# Mutating an antibody against a ribosomal protein/NADH dehydrogenase domain

The target is a ribosomal protein/NADH dehydrogenase domain-containing protein from sordariomyceta.

Target sequence: MSGKYAFTKALKEVRFLFCQTGEHSAATRSFVARAYPTMKKNNPQTPILLREAAGTLPKVYARYEFGVEKSQSLEGLSDKQIEDTVTTLVKNGA

Starting antibody Fv, numbered sequentially along each chain: VH: EVQLVESGGGLVQPGGSLRLSCATSGYTFTDYYIHWMRQAPGKGLEWVAGIYPGNSITSHNQRFMDRFTISVDKSTSTAYMQMNSLRAEDTAVYYCARYGSGGWYDLEKYSIVWGQGTLVTVSS VL: DIQMTQSPSSLSASVGDRVTITCRASQDVIKLLNWYQQKPGKAPKLLIYYASILASGVPSRFSGSGSGTDYTLTISSLQPEDFATYYCQQTRKLPYTFGQGTKVEIK

Co-folded model of the target and the binder:
């Protein structure tokens, strides 16, 4: 299982934006809670950042080498859909 | 050094009112949620209300209905809780706390910082 | 509201003992759970957030685990400074709710 959330070498950081209290962000908060330990263990050099702001909808951002950025809304996604979305961004690259 | 300092507690008769203050320092006030909790003597902790000072969005525990309202003053980095129609069962130490991560932070720096509390005693 | 039931209410243990405190939620809290330590006359101090992540500056003898409705705080080797009351708190859904507390006394 050392390969789960093994980030592509091109990935420079991943960021999660969500609401601290809003139900629309609960699945994203849960994903971060369960996935962060493995992500950090397997990618200790890659920043994994978060921001909590009232009234914001959940979103994930990936920044890659050469200034390339991608982002995806996490609103309305199930736990499995969030897992798949984040995995695509962090393992499969730009 | 992040600090939250509550004040405004004291002795009040049933039916009375008090305004509690939570003076904050050492961080960007508008970037973090502030939550109010209370602890009655010999009892556990209870969440009262929360506010995000950046846009003043509030949440309230329905248990207290409209008796407790919260607000902020961004110019002084201070949160307030107005308590009305106080009852004996509202006797407690009241805390404010800063929850979460402001701005973009590594999750390892997530924190919850509590003030020292202010005692409210509601008694005849 | 999500009810948090904490057990035991109190315990006595010796320095060096392994101590386990449990917290059960009336609904799935999906790992959105904090553990606090509170000493007499002091505000609570965060120990664990997101069920298992150790807060900065907290000794590694503290750990958290669990999922769904069942969560555990463990102190692997109790120290004299761990004499305190411990609370869990769910942050899954407003109103946030706490367990009733567990008082840990040193024999």
């Amino acid at each position: 299982m050392s390969g789960k959330y093994a980030f592509t070498k091109a990935l420079k950081e991943v960021r999660f934006l969500f609401c601290q209290t809003g139900e629309h962000s609960a699945a994203t908060r849960s994903f971060v809670a369960r996935a962060y330990p493995t992500m950090k263990k397997n990618n200790p050099q890659t920043p994994i950042l978060l921001r909590e702001a009232a009234g914001t909808l959940p979103k994930v951002y990936a920044r890659y080498e050469f200034g390339v950025e991608k982002s995806q809304s996490l609103e309305g996604l199930s736990d499995k859909q969030i897992e798949d979305t984040v995995t695509t961004l962090v393992k499969n690259g730009a | 050094e992040v600090q939250l300092v509550e004040s405004g507690g004291g002795l009040v008769q049933p039916g009375g009112s008090l305004r509690l203050s939570c003076a904050t320092s050492g961080y960007t006030f508008t970037d973090y949620y502030i939550h109010w909790m209370r602890q009655a003597p010999g009892k556990g902790l209870e969440w009262v209300a929360g506010i995000y000072p950046g846009n003043s969005i509030t949440s309230h525990n329905q248990r207290f209905m409209d008796r407790f309202t919260i607000s902020v003053d961004k110019s002084t980095s201070t949160a307030y809780m107005q308590m009305n129609s106080l009852r004996a069962e509202d006797t407690a130490v009241y805390y404010c706390a800063r929850y979460g991560s402001g701005g973009w932070y590594d999750l390892e720096k997530y924190s919850i910082v509590w003030g020292q509390g202010t005692l409210v005693t509601v008694s005849s | 509201d999500i009810q948090m039931t904490q057990s035991p209410s109190s315990l006595s243990a010796s320095v060096g003992d392994r101590v386990t405190i449990t917290c059960r939620a009336s609904q799935d809290v999906i790992k959105l759970l904090n553990w606090y330590q509170q000493k007499p006359g002091k505000a609570p101090k965060l120990l664990i957030y997101y069920a298992s992540i150790l807060a900065s500056g907290v000794p590694s003898r503290f750990s958290g685990s669990g999922s769904g409705t069942d969560y555990t705080l463990t102190i692997s080797s109790l120290q004299p400074e761990d004499f305190a009351t411990y609370y869990c708190q769910q942050t899954r859904k407003l109103p946030y709710t706490f367990g009733q507390g567990t008082k840990v006394e040193i024999k």

All structures and binding outcomes here come from prediction, and none has been measured.

## CDR-L1 and the target helix around S30

Is this binder improved by light-chain L32->V? It appears not; predicted binding worsens. In CDR-L1, the leucine rests against target R29, whereas the shorter valine only grazes target R29 and S30. The backbone of light-chain I30 also loses its hydrogen bond to target S30. Leucine's reach probably helps seat the loop on this helix, and the starting sequence remains the working design.

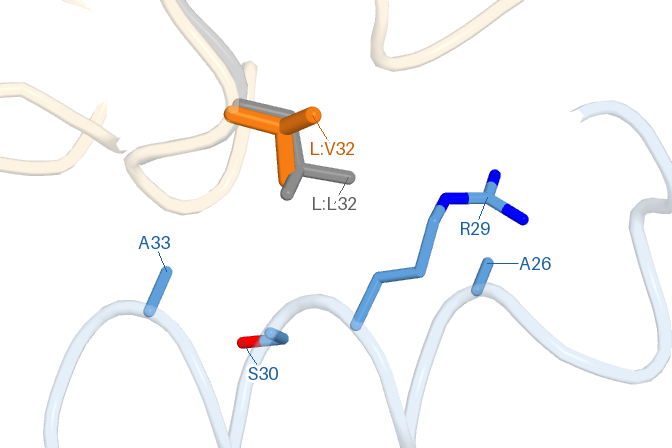
Light-chain L32->V is shown with the old side chain in gray, the new one in orange, and target A26, R29, S30 and A33 in blue. The close-ups each come from a single predicted structure, whose polar contacts are dashed; the text goes by what most predictions agree on, which may be fewer bonds.

What does heavy-chain D31->N / light-chain L32->F do to binding? It reduces predicted binding, so neither mutation is kept. The phenylalanine lies against target R29 and reaches A33, while heavy-chain position 31, in CDR-H1, stays at the fringe near target R51.

Hydrogen bonds shift elsewhere: heavy-chain Y105 replaces S101 as a partner of target E52, and heavy-chain E108 replaces D106 at target Y36. The bulky ring may disturb the fit, but this candidate cannot separate the two mutations.

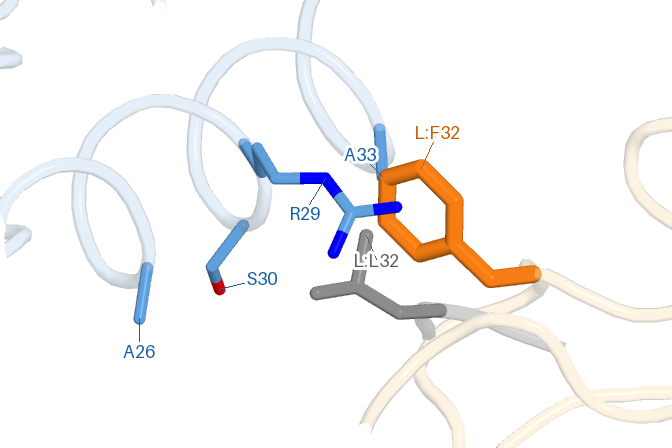
Light-chain L32->F is shown with target A26, R29, S30 and A33.

True or false: light-chain I30->K strengthens binding to the target? True, predicted binding improves, and the mutation joins the working design. The isoleucine sits against target A26 and S30, with a backbone hydrogen bond to S30. Lysine keeps only the packing against S30, which light-chain L32 now touches too. These contacts do not readily explain the gain, though a flexible, charged side chain may suit this edge of the site.

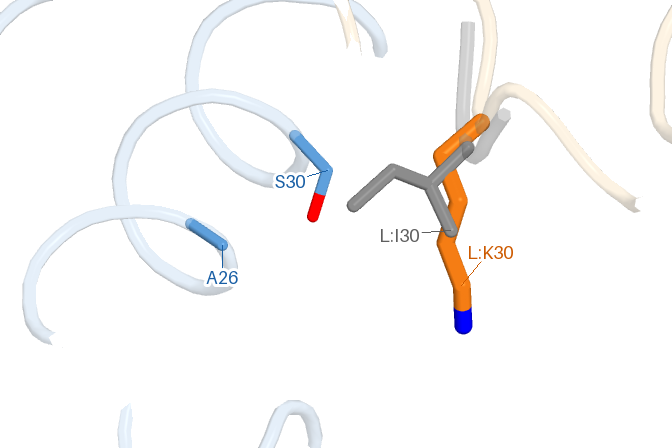
Light-chain I30->K appears beside target A26 and S30.

## CDR-H3 near target Y36 and K40

Is heavy-chain D106->K neutral as far as binding goes? Yes, it is predicted to be neutral, and the working design keeps its aspartate. That residue forms a hydrogen bond with target Y36 and a salt bridge with target K40. Lysine gives up both and lies against target L49, while heavy-chain E108 takes over the bond to Y36. Such compensation may be why reversing the charge costs so little.

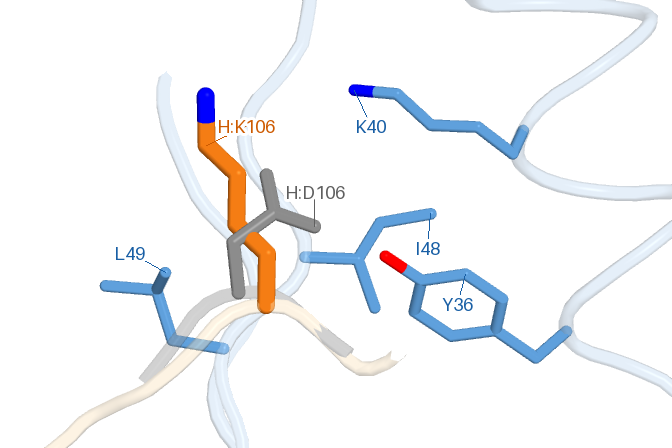
Heavy-chain D106->K is shown with target Y36, K40, I48 and L49.

## The target loop at Q20 and T21

Does heavy-chain S59->D / light-chain L94->Y improve the binder? It appears not; modelled binding worsens, and the pair is dropped. In CDR-H2, the serine only brushes target T21, whereas aspartate packs and hydrogen-bonds there. In CDR-L3, tyrosine meets target T21 just as leucine does.

Elsewhere, light-chain K31 gains contact with target A33, but the backbone of heavy-chain Y99 loses its hydrogen bond to target Q20. The larger side chains may crowd this loop, although neither can be blamed individually.

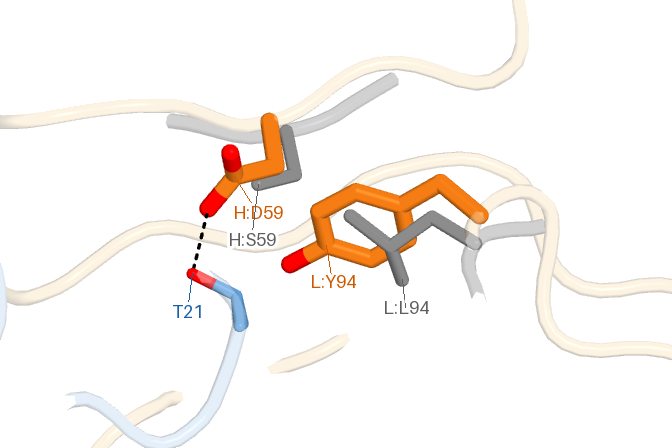
Heavy-chain S59->D / light-chain L94->Y is shown around target T21.

How does light-chain Y96->W affect binding? It enhances predicted binding and is carried forward. The CDR-L3 tyrosine hardly reaches target Q20 and T21, while tryptophan settles against both. Its larger ring plausibly fills space left open beside the loop. Heavy-chain Y33 also gains a hydrogen bond to the backbone of target A53, though the backbone of heavy-chain S101 loses its bond to target E52.

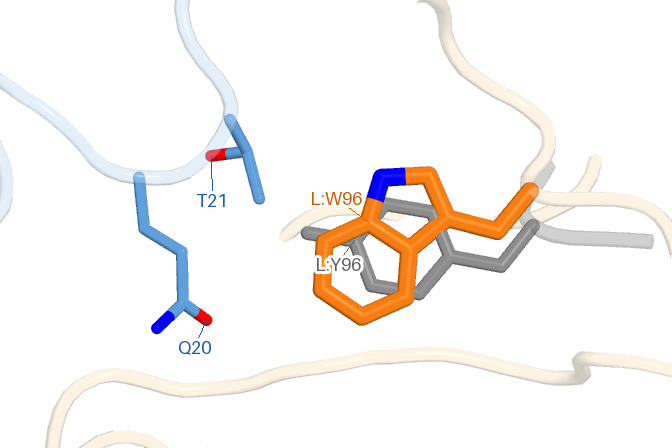
Light-chain Y96->W appears with target Q20 and T21.

## The rim of the interface

True or false: heavy-chain K109->E strengthens binding? False; computed binding is essentially unchanged, and lysine stays. Neither side chain makes a lasting contact with the target from this CDR-H3 position, which probably explains the indifference to charge. Light-chain L32 loses a contact with target A33 at no apparent cost.

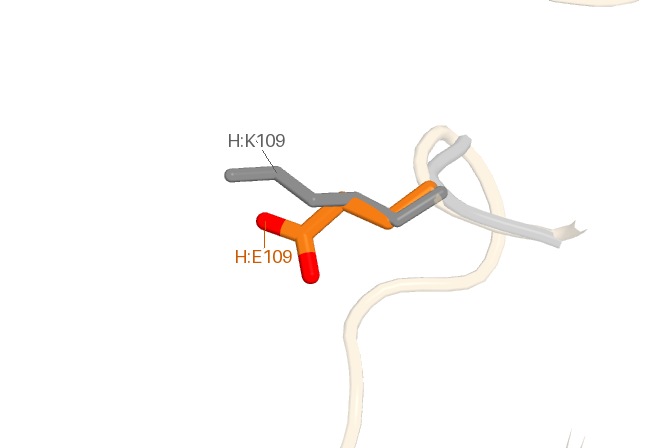
Heavy-chain K109->E is shown with no target residue close enough to draw.

Is heavy-chain I57->K a neutral change? Yes, according to the prediction, and it is not kept. The CDR-H2 isoleucine rests on target A54, and lysine preserves that contact while extending to target G55. The hydrocarbon stretch of lysine can evidently stand in for isoleucine, but the extra reach brings no clear benefit.

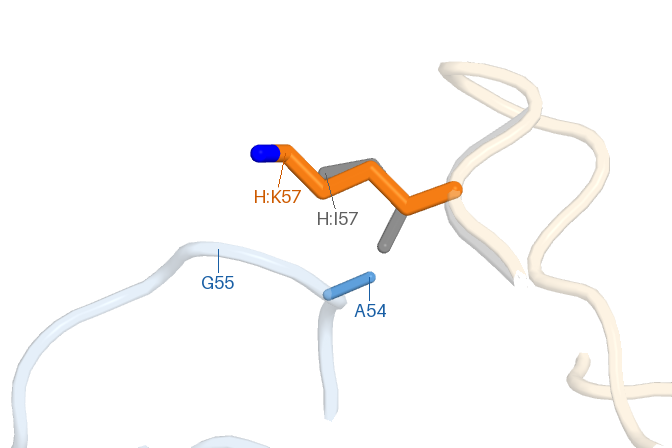
Heavy-chain I57->K is shown beside target A54 and G55.

Is the binder improved by light-chain L94->I? It appears not; predicted binding holds level, so leucine remains. Both isomers lie against target T21, and heavy-chain S59 now packs there as well. With size and hydrophobicity preserved, moving the branch point seems to matter little.

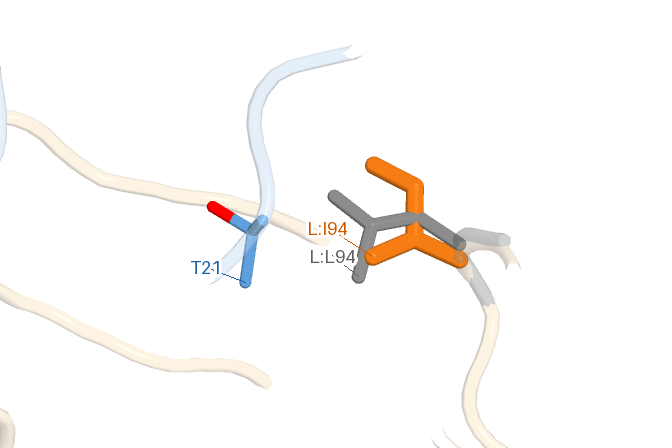
Light-chain L94->I appears next to target T21.

## Heavy-chain loops along the target's strands

What does heavy-chain D106->K do now that the working design carries light-chain W96? It leaves predicted binding unaltered and is again set aside. The hydrogen bond to target Y36 and the salt bridge to target K40 disappear, and lysine only skims target Y36, I48 and L49. Heavy-chain E108 once more picks up the bond to Y36, supporting the inference that the aspartate is replaceable.

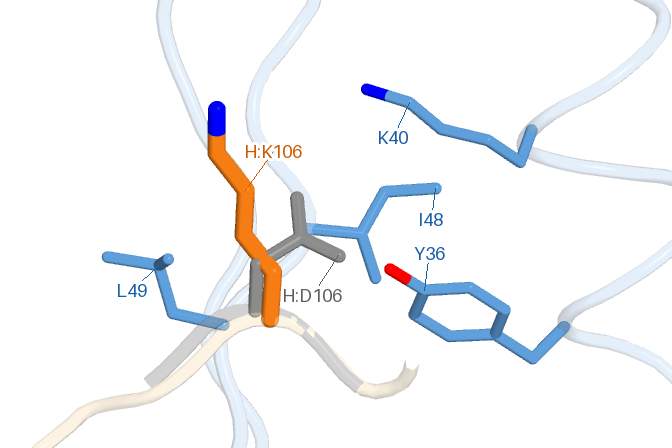
Heavy-chain D106->K is drawn among target Y36, K40, I48 and L49.

True or false: heavy-chain W104->L strengthens binding? False; modelled binding is about the same, and tryptophan is retained. Its ring spreads from CDR-H3 across target R15, F16, L17, L49, L50, R51 and Y61, whereas leucine covers only R15 and L49.

The surrounding loop adjusts. Heavy-chain Y105 loses its packing on target L50 and its hydrogen bond to target E52, but heavy-chain S101 picks up contacts with both, and heavy-chain L107 bonds backbone to backbone with target I48. These gains may offset the lost aromatic surface.

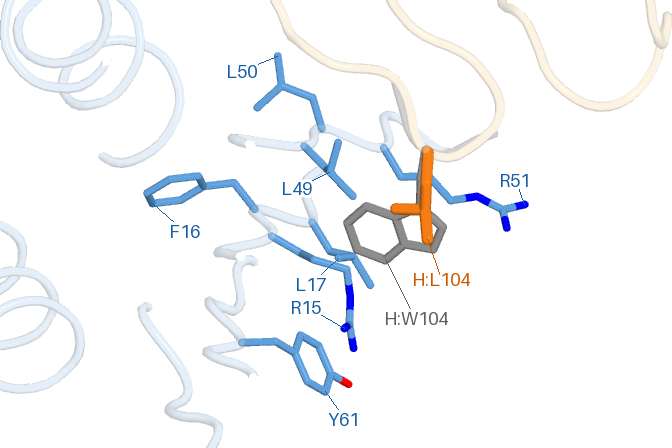
Heavy-chain W104->L is shown with target R15, F16, L17, L49, L50, R51 and Y61.

Is heavy-chain D31->Y neutral for binding? Yes, the prediction is neutral, and the working design is unchanged. Aspartate and tyrosine alike make only glancing contact with target E52. This CDR-H1 position seems too peripheral for a large ring to find useful packing.

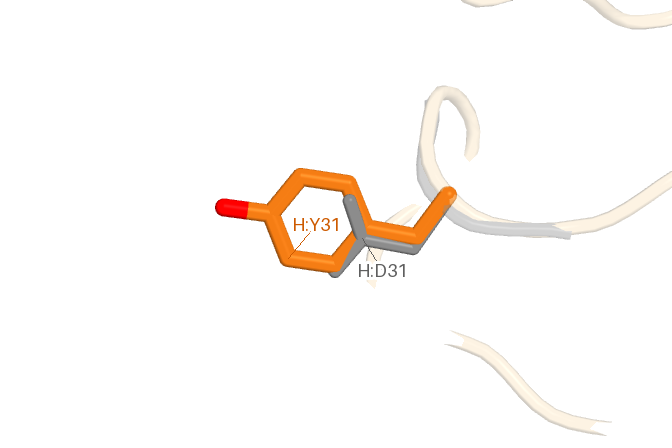
Heavy-chain D31->Y is shown with no target residue near enough to include.

Does heavy-chain S101->G / D106->K improve the binder? It appears so; predicted binding strengthens, and both mutations enter the working design. The serine scarcely meets target E52, whereas glycine hydrogen-bonds to it through the backbone. Lysine trades the aspartate's bonds to target Y36 and K40 for packing on target L49. Heavy-chain Y105 now rests against target E52, and both heavy-chain E108 and the backbone of heavy-chain L107 gain hydrogen bonds to target Y36.

Because the lysine alone is neutral in the same background, the gain probably depends on glycine, whose flexible backbone may let CDR-H3 settle more closely. No candidate tests the glycine alone, so it may need the lysine too.

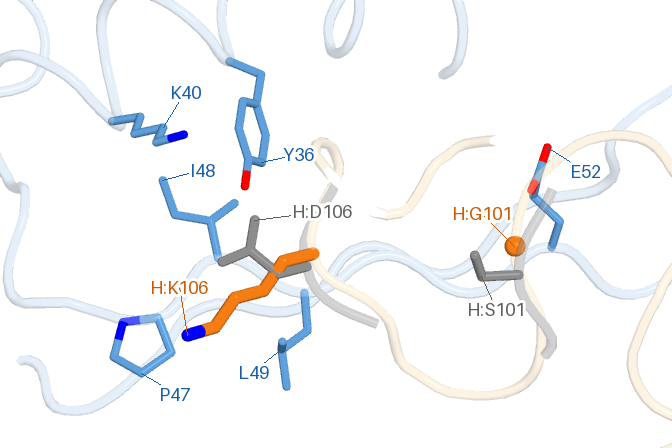
Heavy-chain S101->G / D106->K is shown with target Y36, K40, P47, I48, L49 and E52.

## Around the target's helical face from R29 to P37

What is the binding consequence of light-chain I53->Q? Predicted binding is unaltered, and isoleucine stays. Both side chains sit in CDR-L2 just within reach of target P37. With so little contact, exchanging a hydrophobic group for a polar one probably has little to disturb.

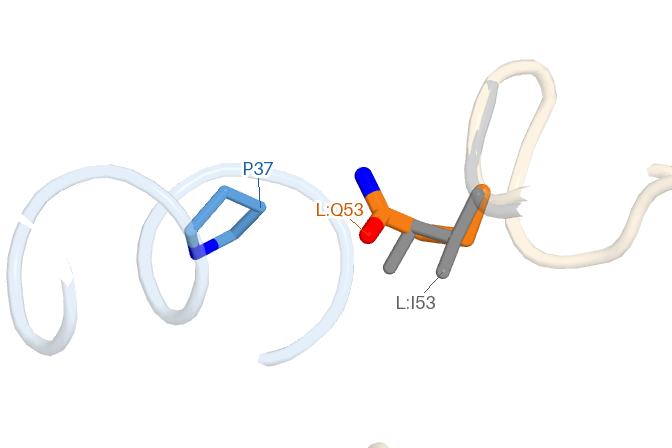
Light-chain I53->Q appears beside target P37.

True or false: light-chain T91->L strengthens binding? False; computed binding is essentially unchanged, and the mutation is left out. From this CDR-L3 position, leucine engages target R29 no better than threonine, which only grazes it. Light-chain I53 gains packing on target P37, while the backbone of light-chain R92 loses a hydrogen bond to target R29, and the effects may cancel.

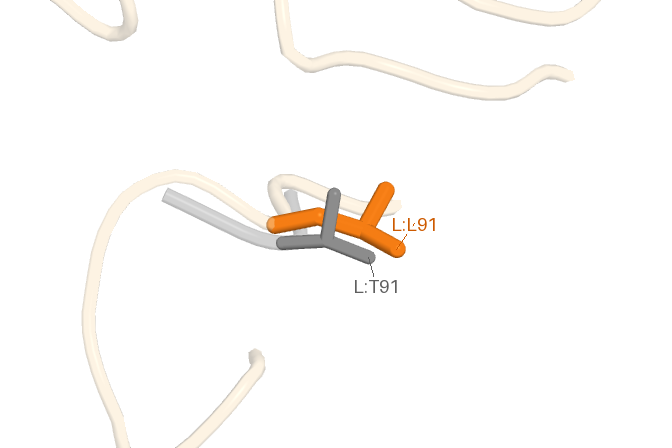
Light-chain T91->L is shown with no target residue close enough to appear.

Is heavy-chain G100->R / L107->F a neutral change? No, it is predicted to be detrimental, and the pair is discarded. Within CDR-H3, the glycine lightly touches target Q20 and E52, while arginine makes a backbone hydrogen bond to Q20. Phenylalanine keeps leucine's packing on target Y36 and L50, adds target V32, and shifts its backbone hydrogen bond from target Y36 to I48.

However, the backbone bonds from heavy-chain Y99 to target Q20 and from heavy-chain G101 to target E52 are lost, as is the salt bridge from light-chain R92 to target E23. The added bulk may displace the loop, though either mutation could be responsible.

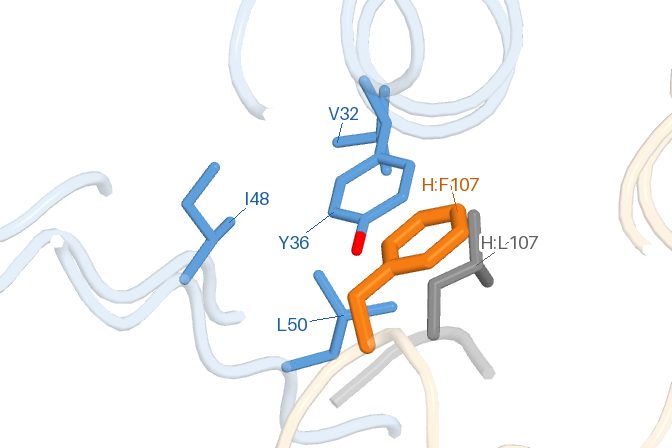
Heavy-chain L107->F is shown with target V32, Y36, I48 and L50.

## The interface as a whole

The best design carries light-chain I30->K / Y96->W and heavy-chain S101->G / D106->K. It is predicted to bind far better than the starting antibody, with a confidently modelled interface. In this complex, light-chain K30 also forms a salt bridge with target D79, a possible reason that lysine suits the position.

Its sequence: VH: EVQLVESGGGLVQPGGSLRLSCATSGYTFTDYYIHWMRQAPGKGLEWVAGIYPGNSITSHNQRFMDRFTISVDKSTSTAYMQMNSLRAEDTAVYYCARYGGGGWYKLEKYSIVWGQGTLVTVSS VL: DIQMTQSPSSLSASVGDRVTITCRASQDVKKLLNWYQQKPGKAPKLLIYYASILASGVPSRFSGSGSGTDYTLTISSLQPEDFATYYCQQTRKLPWTFGQGTKVEIK

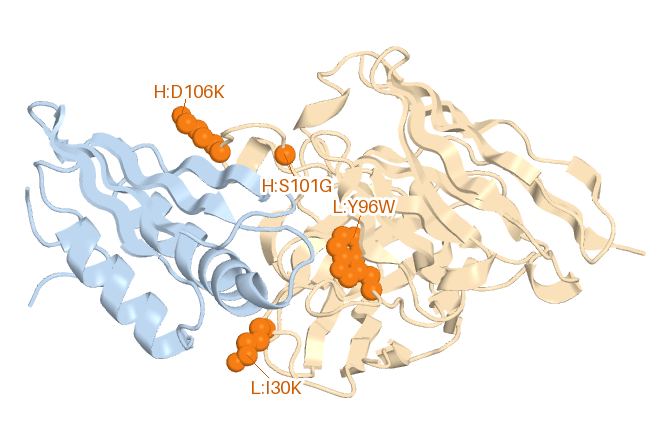
The whole complex is shown with the target in pale blue, the binder in pale orange, and the side chains that differ from the start as orange spheres.

At the target's Q20 and T21 loop, the predictions favor a broad aromatic ring at light-chain 96, supported by hydrogen bonds to Q20 from heavy-chain Y33, H35 and the Y99 backbone. Heavy-chain Y33 and Y52 supply aromatic cover for target A53 and A54. On the helical face, they favor lysine at light-chain 30 and a medium-sized leucine at light-chain 32, with the positive charge of light-chain R92 opposite target E23.

Along the target's strands, the favored CDR-H3 has glycine at heavy-chain 101, paired with lysine at 106, and makes backbone hydrogen bonds to target L50 and E52. Heavy-chain W104, Y105 and L107 provide hydrophobic packing, although leucine is tolerated at 104 and a salt bridge to target K40 appears dispensable.

The predictions offer little reward for mutating peripheral positions such as heavy-chain 31 and 109 or light-chain 53. They argue against shortening light-chain L32 and, less certainly because the mutations come in pairs, against adding bulk at light-chain 32 and 94 or heavy-chain 59, 100 and 107.